# Design review: a minibinder against Aspergillus eIF5A

This site on eukaryotic translation initiation factor 5A (eIF5A) from Aspergillus posed a problem of mixed chemistry. Nonpolar side chains lay along short strands and loops, among backbone groups, threonines and charged residues. A binder had to cover the greasy parts while compensating any polar group that it cut off from water.

Target sequence: MSDNEVRTHTTFPMTNSDMKKGGHIMIKGRPCKIVEMSTSKTGRHGHAKVHFVGIDIFTGKKLEDIAPSTHTSDVPVVHRAEYRLDGIDDDDEYLLLTDMNGNTKNDVPVPQDDLGLIVKDRLDNGDSSFVTIVSAMGEDACINIREAE

Starting design, a helical minibinder of 67 residues: MEYLARGLTPYEKRAFAGYIRAPAEHFMRYQGGSAEDFEAFVRKNPDATMRSFEVHLAWLLRQEARR

Predicted complex (target, then binder):
């Protein structure tokens, strides 16, 4: 089993009060980026609660959770890496990528938004490009492309 | 982290060492803390850390069994 597979299917705990906007949290089984958070006390003997608003890093859907500030929540390990863009498979479903060690990675979906159009345009023009792949909890997605200078 | 590894088999100690590296790197990248800050958190939350490791270990063992 490769180190990348082990790293991309991993969580660790953090105390809710230690979380920061821009960090990550598991909500309803989904790896999310924290885009808003607030703390409030409930009642006069109140234990503070943290309200998280997260965006699922793969689907883009908003998810929310509330939990005691002193409890822990699971944090997904999120990995980002650049890959050389070599092409798209015959069915236009997957990117054909090469890592820094020369190993191929061909299981990342072509983005379905404007980024996917840019990827196809760069390939049609014969441009050398690198893509950024985000990985967490066994899922991968292309989130950016840049020119190879 | 030797104190968390007490009572683990040699296999489990190696698995823990492999497990904990990625959380440490993630913490430093996204939380802005040092490796020492992460180690202090683990020391203060040993039961939660070991529960997370046990979930990871069960997943590893399932993947190895399917090969």
């Amino acid at each position: 089993m490769s180190d990348n597979e082990v790293r991309t299917h991993t969580t660790f705990p953090m105390t809710n009060s230690d979380m920061k906007k821009g960090g990550h949290i598991m909500i309803k089984g989904r790896p999310c980026k924290i885009v808003e958070m607030s703390t409030s006390k409930t009642g006069r003997h109140g234990h503070a609660k943290v309200h998280f608003v997260g965006i699922d890093i793969f689907t883009g859907k908003k998810l929310e959770d509330i939990a005691p500030s002193t409890h822990t929540s699971d944090v997904p390990v999120v990995h980002r890496a650049e890959y050389r863009l070599d092409g798209i498979d015959d069915d236009d479903e997957y990117l054909l990528l090469t890592d820094m060690n020369g190993n191929t990675k061909n299981d990342v979906p072509v983005p379905q938004d404007d980024l996917g159009l840019i990827v196809k345009d760069r390939l049609d023009n014969g441009d050398s490009s690198f893509v950024t792949i985000v990985s967490a909890m066994g899922e991968d997605a292309c989130i950016n492309i840049r020119e190879a200078e | 982290m030797e104190y968390l590894a007490r009572g683990l088999t040699p296999y489990e100690k190696r698995a823990f060492a492999g497990y904990i590296r990625a959380p440490a790197e993630h913490f430093m990248r996204y939380q802005g803390g040092s490796a020492e800050d992460f180690e202090a958190f683990v020391r203060k939350n040993p039961d939660a850390t070991m529960r997370s490791f046990e979930v990871h270990l069960a997943w590893l063992l399932r993947q190895e069994a399917r090969r």

All structures and binding effects here were predicted rather than measured, and they may be mistaken. Each candidate made one change to the working design, meaning the best design up to that point, and was compared with it.

## Helix 1 and the flanks of the site

The first candidate carried H26E. In helix 1, binder H26 lay against target F12, H24, V77 and V78 and hydrogen-bonded to the V78 backbone. The variant was predicted to leave the binder far less able to bind the target. It could not be placed reliably on the site, and H26 stayed. A carboxylate was probably a poor substitute for a ring that could both cover nonpolar surface and donate a hydrogen bond.

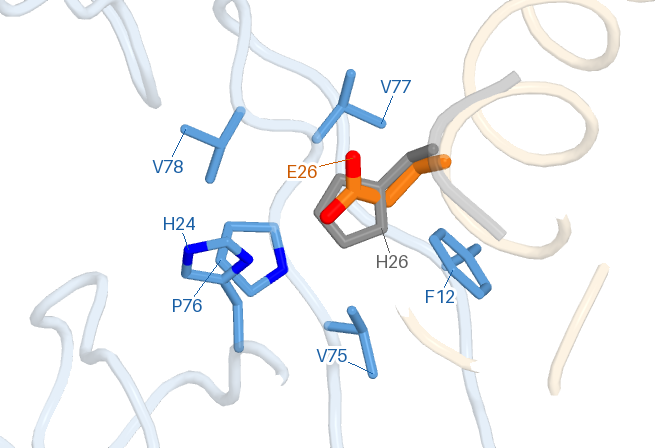
H26E beside target F12, H24, V77 and V78, with the old side chain in gray, the new one in orange and target residues in blue. The close-ups each come from a single predicted structure, whose polar contacts are dashed; the discussion ignores those that don't recur across predictions.

A22L enlarged a helix 1 alanine that touched target V77. Engineered into the working design, it loosened predicted binding sharply and was dropped. No dependable bound arrangement emerged, but a plausible reading was that the helix passed too close to the target here to admit a leucine.

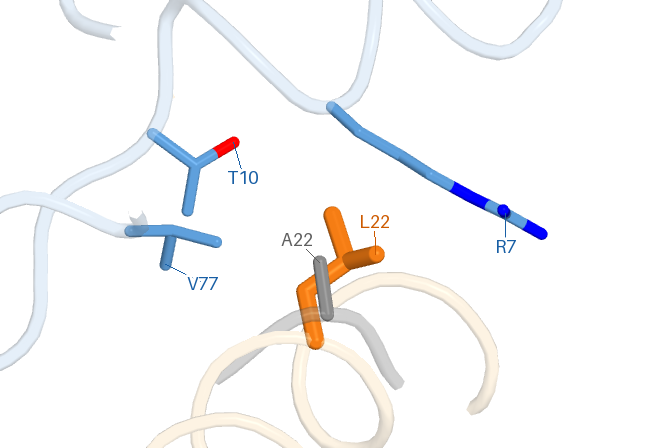
A22L near target R7, T10 and V77.

Toward the end of helix 3, Q63Y replaced a glutamine that rested on target M1. Introducing it gave essentially no shift in computed binding. The tyrosine hydrogen-bonded to target E5 and touched V6, while binder H56 gained a hydrogen bond to the backbone of target H9. Contacts at this edge may have been worth little more than the water they displaced. Q63 was retained.

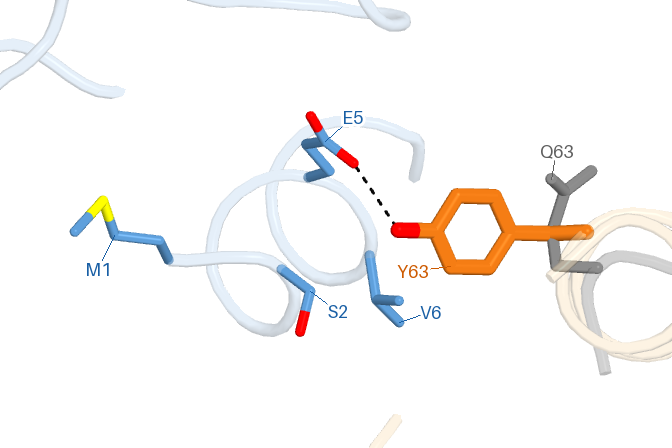
Q63Y alongside target M1, S2, E5 and V6.

F27D put an aspartate in helix 1 where a phenylalanine had met target M14. This candidate was expected to be much less able to bind, and it was set aside. Its position on the target was uncertain. Removing a broad aromatic face and bringing a charge up to methionine likely both carried a cost.

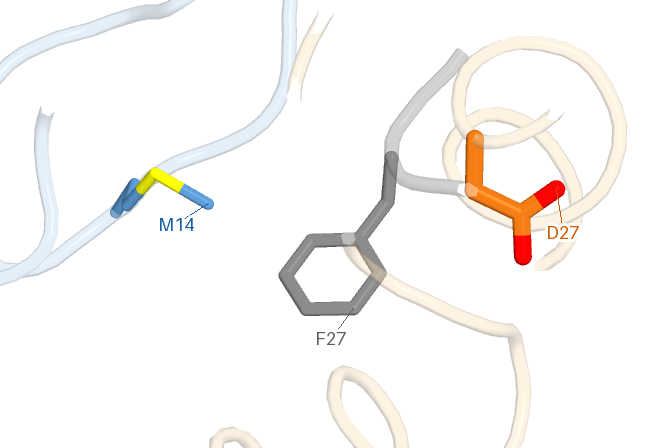
F27D opposite target M14.

N45G removed the side chain of a binder loop asparagine that only grazed target T15 and T72. In the working design, it weakened modelled binding severely, left no trustworthy placement and was not adopted. Such faint contacts did not explain so large a loss. Glycine may have made the connection between helices 2 and 3 too flexible.

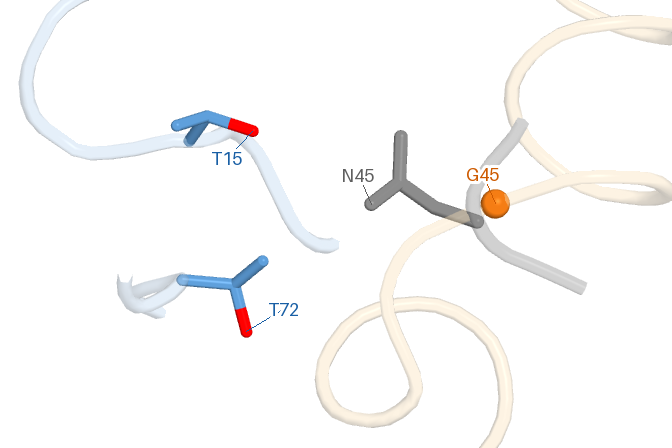
N45G near target T15 and T72, with the variant laid onto the earlier design's pose.

P23S exchanged a helix 1 proline that touched target T10, F12 and V77 for serine. The result was an improvement in predicted binding, and this became the working design. Serine kept only the F12 contact, but binder H26 gained a hydrogen bond to the backbone of target P76, and binder F27 reached target F12. Binder A22 lost touch with target V77, as did binder Q63 with target M1. A small residue without proline's backbone constraint may have let the helix settle more favorably.

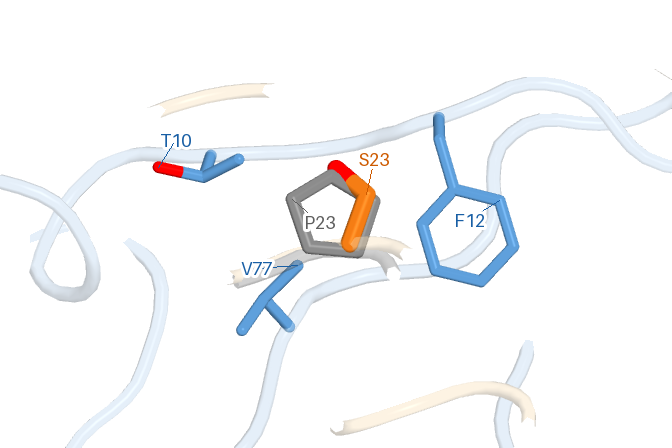
P23S among target T10, F12 and V77.

Further along helix 1, Q31F replaced a glutamine that leaned on target M14. The variant was computed to be far less able to bind, so Q31 remained. The phenylalanine kept the M14 contact and also reached target F12 and V75, which left the decline unexplained by contacts alone. The rigid ring may have crowded a patch that binder F27 already occupied.

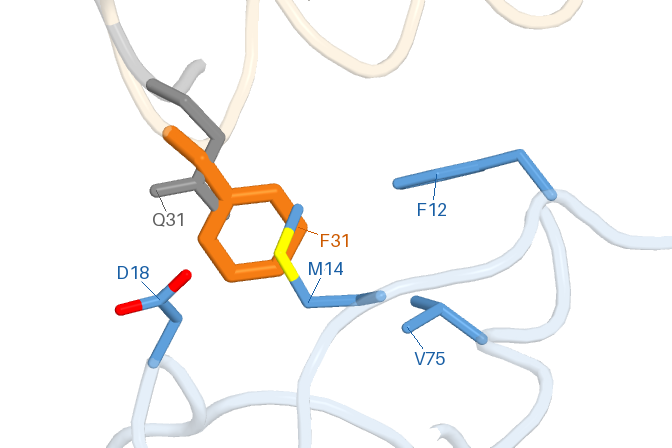
Q31F near target F12, M14, D18 and V75, with the old binder laid onto the new pose.

S23T added a methyl group to the recently installed serine, which touched target F12. Built into the working design, it loosened predicted binding, and serine was kept. Threonine still met F12. Its branched side chain, like the proline ring before it, probably suited this helical position less well than the smaller serine did.

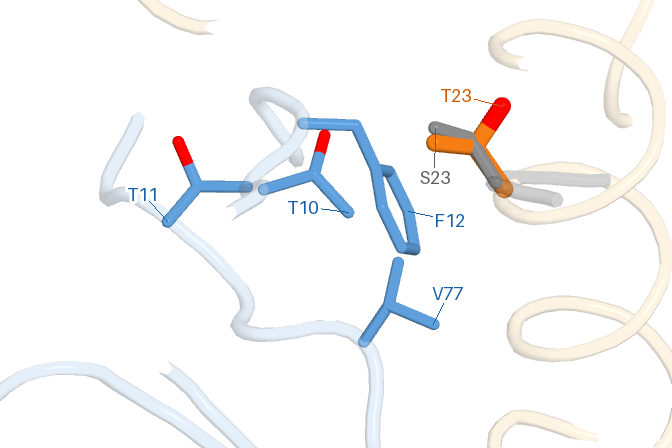
S23T beside target T10, T11, F12 and V77.

## The binder's N-terminus and the face along target T10 to T15

Y3L altered a binder loop residue that had no lasting contact with the target. It brought no appreciable shift in expected binding and was not carried forward. Leucine likewise made no persistent contact, consistent with a position outside the interface.

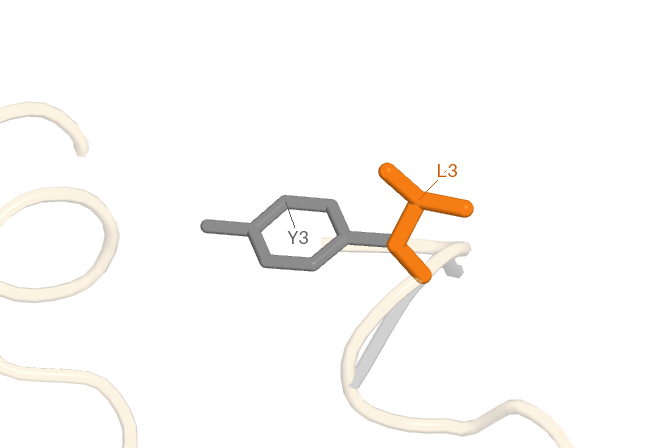
Y3L, with no target residue close enough to be drawn.

In helix 2, F41S put a small polar residue in place of a phenylalanine that lay against target P13 and M14. The variant was predicted to be far better able to bind, and F41S joined P23S in the working design. Serine itself hardly reached P13 and M14, and the gains appeared nearby. Binder K44 formed a salt bridge with target D18, and binder N45 hydrogen-bonded to target T15 and settled against T72. Binder H56 gave up its hydrogen bond to target T10. The bulky ring had perhaps acted as a spacer, holding the end of helix 2 and the following loop away from their polar partners.

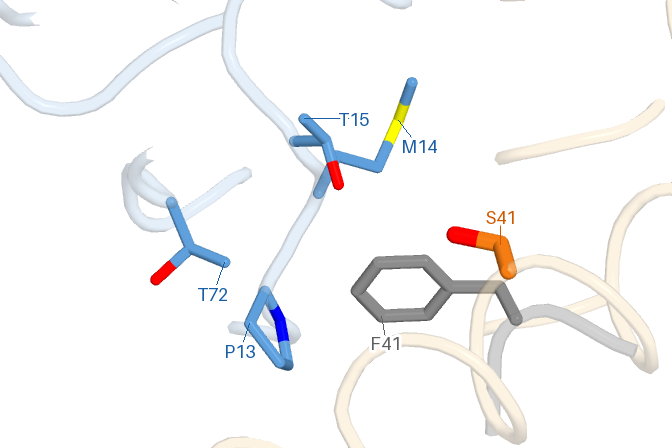
F41S facing target P13, M14, T15 and T72.

Y19M replaced a helix 1 tyrosine that stretched over target T10, T11 and F12 and hydrogen-bonded to the T11 backbone. Placed in the working design, it greatly weakened computed binding and was rejected. No convincing complex was obtained. Methionine offered neither a flat ring nor a hydroxyl, and the two together had probably held the binder in register with this strand.

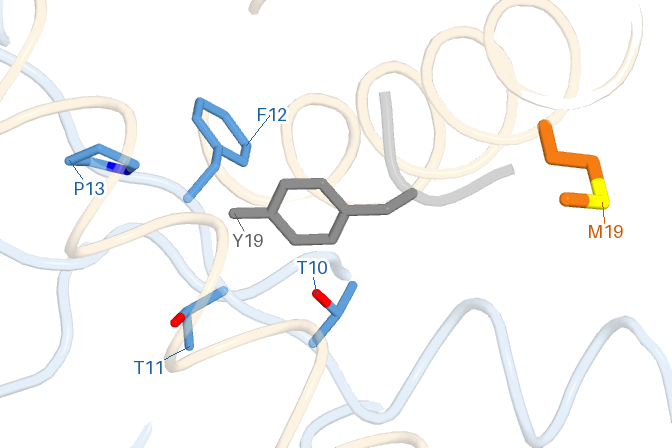
Y19M along target T10, T11, F12 and P13, with the variant laid onto the earlier design's pose.

In helix 3, S52I changed a serine that only skimmed target T11, F12, P13 and D74. Introducing it left predicted binding about where it had been, so S52 stayed. Isoleucine made firmer contact with target F12 and P13. However, binder H56 lost its hydrogen bond to the backbone of target H9, and binder R21 came close to target R7, another positive charge. Those costs may have cancelled the added packing.

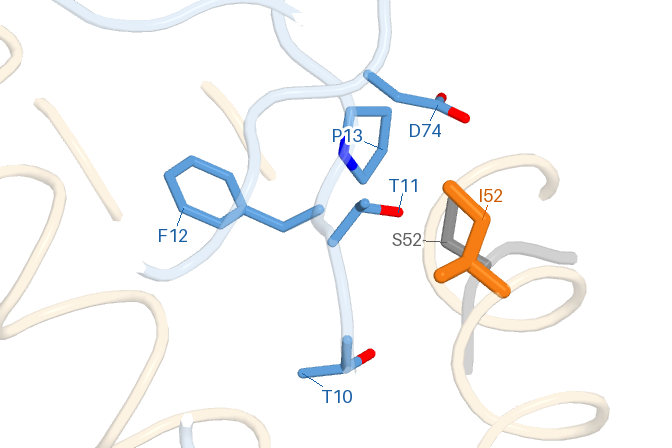
S52I near target T11, F12, P13 and D74.

## The surface around target F12

F38L substituted leucine for a helix 2 phenylalanine that touched target F12. This candidate was expected to be much less able to bind and was discarded. Leucine still reached F12, and new contacts appeared elsewhere, including binder Y11 against target M1 and a salt bridge from binder R21 to target D3. Meanwhile, binder A22, F27 and W59 parted from target R7, F12 and M1, respectively. The scattered shifts suggested that the ring had helped set how the whole binder sat on the site.

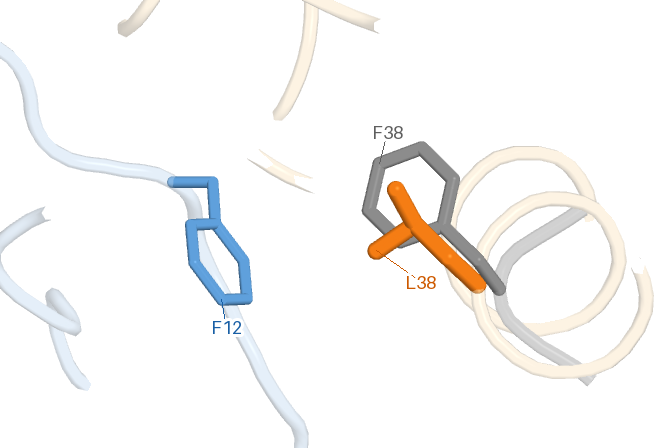
F38L next to target F12.

F38V placed a smaller, branched residue at the same position, again removing the ring that met target F12. It loosened modelled binding drastically, and F38 was retained. Valine kept the F12 contact, and binder S41 now engaged target F12, P13 and M14. However, binder H26 lost target F12, binder Q31 lost target M14, and binder H56 lost its bond to the backbone of target H9. Taken with the leucine result, this implied that the size or shape of phenylalanine mattered more than simply touching F12.

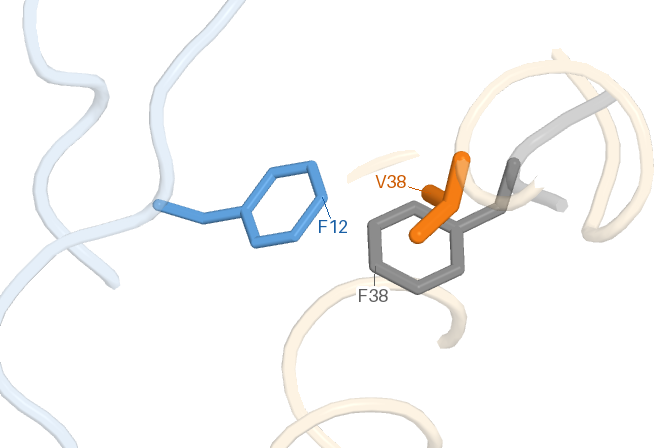
F38V next to target F12.

F27Y added a hydroxyl to the helix 1 ring that by then spanned target F12 and M14. It produced no real shift in predicted binding, and the working design kept F27. Tyrosine held both contacts, so the preserved ring probably did the same job. In helix 3, binder H56 regained its hydrogen bond to target T10, while binder W59 left target M1 and V6 and binder L60 left V6.

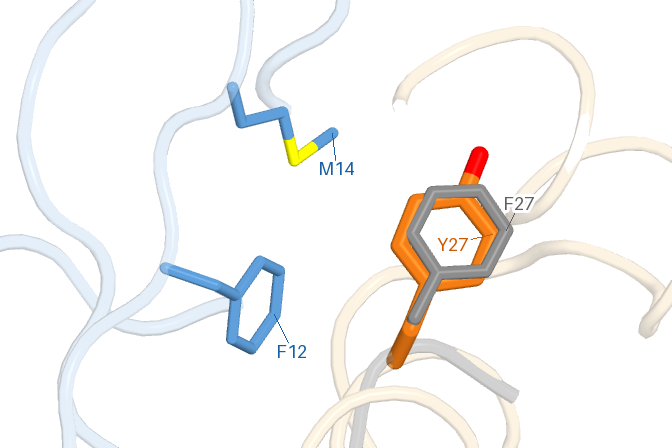
F27Y beside target F12 and M14.

F27I exchanged that same ring over target F12 and M14 for a branched aliphatic side chain. The variant was computed to be far less able to bind and was not kept. Isoleucine still touched both residues. Binder W59 again lost target M1 and V6, but that had also happened with tyrosine, making it an unlikely explanation by itself. Across aspartate, tyrosine and isoleucine, the simplest inference was that position 27 needed a flat aromatic side chain and that hydrophobicity alone was insufficient.

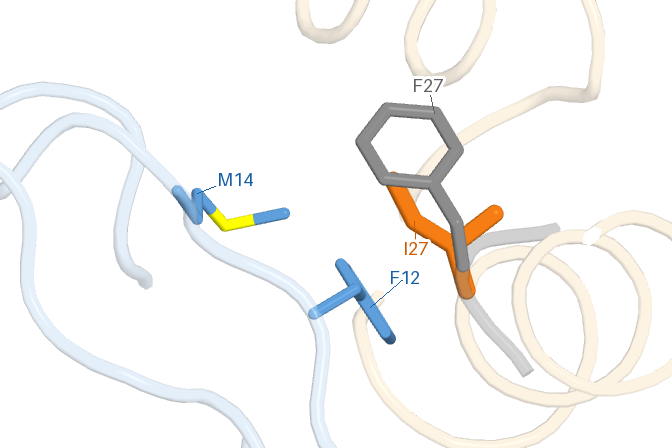
F27I beside target F12 and M14.

H26L replaced the histidine that nestled among target F12, H24, V77 and V78 and now hydrogen-bonded to the backbone at both P76 and V78. Engineered into the working design, it weakened predicted binding severely, so H26 stayed. The binder had no well-defined placement on the target. Leucine could supply nonpolar surface but no side-chain hydrogen bonds. Since glutamate had also fared badly, this spot seemed to require histidine's combination of a ring and polar nitrogens.

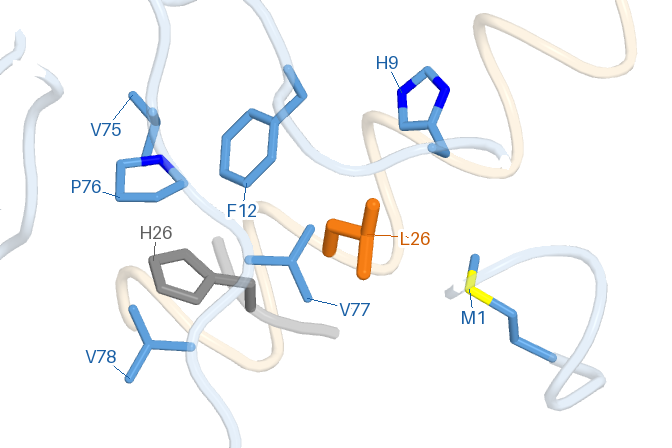
H26L with target F12, V75, P76, V77 and V78.

## The interface as a whole

The best design overall carried P23S/F41S. It was predicted to bind far better than the starting design, and its interface was modelled with confidence.

Final sequence: MEYLARGLTPYEKRAFAGYIRASAEHFMRYQGGSAEDFEASVRKNPDATMRSFEVHLAWLLRQEARR

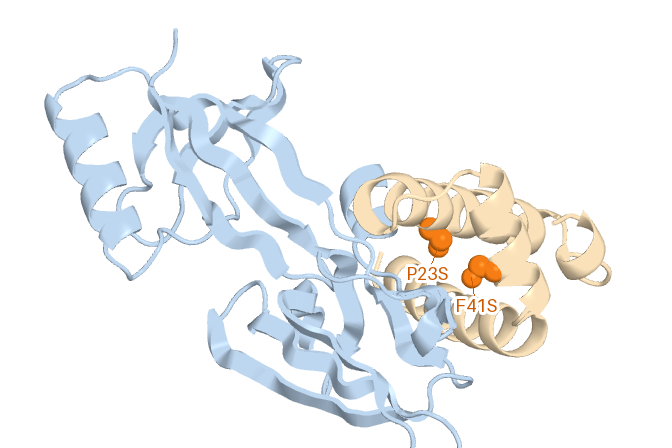
The final complex, with the target in pale blue, the binder in pale orange and the P23S/F41S side chains as orange spheres.

The predictions favored a cluster of binder rings around target F12. Tyrosine at 19 and histidine at 26 each combined packing with hydrogen bonding to the target backbone. Position 27 accepted phenylalanine or tyrosine across target F12 and M14, and position 38 preferred phenylalanine to either smaller residue tried. Beside these rings, serine was favored at binder positions 23 and 41, apparently because it let neighboring residues engage.

Polar partners bordered that core in the final model. Binder E25 and K44 formed salt bridges with target R7 and D18, while binder Y30 and N45 hydrogen-bonded to target R80 and T15, although the worth of each link was not isolated. Binder H56, W59, L60 and Q63 covered the target's N-terminal stretch, where contacts could shift with little predicted effect. The changes tried at binder positions 3, 52 and 63 were roughly neutral.

The predictions argued against replacing the binder's central rings with the aliphatic or acidic side chains tried, adding bulk at 22, 23 or 31, and putting glycine at 45. They favored keeping the rings and leaving room beside them, even where a larger side chain would have touched more of the target.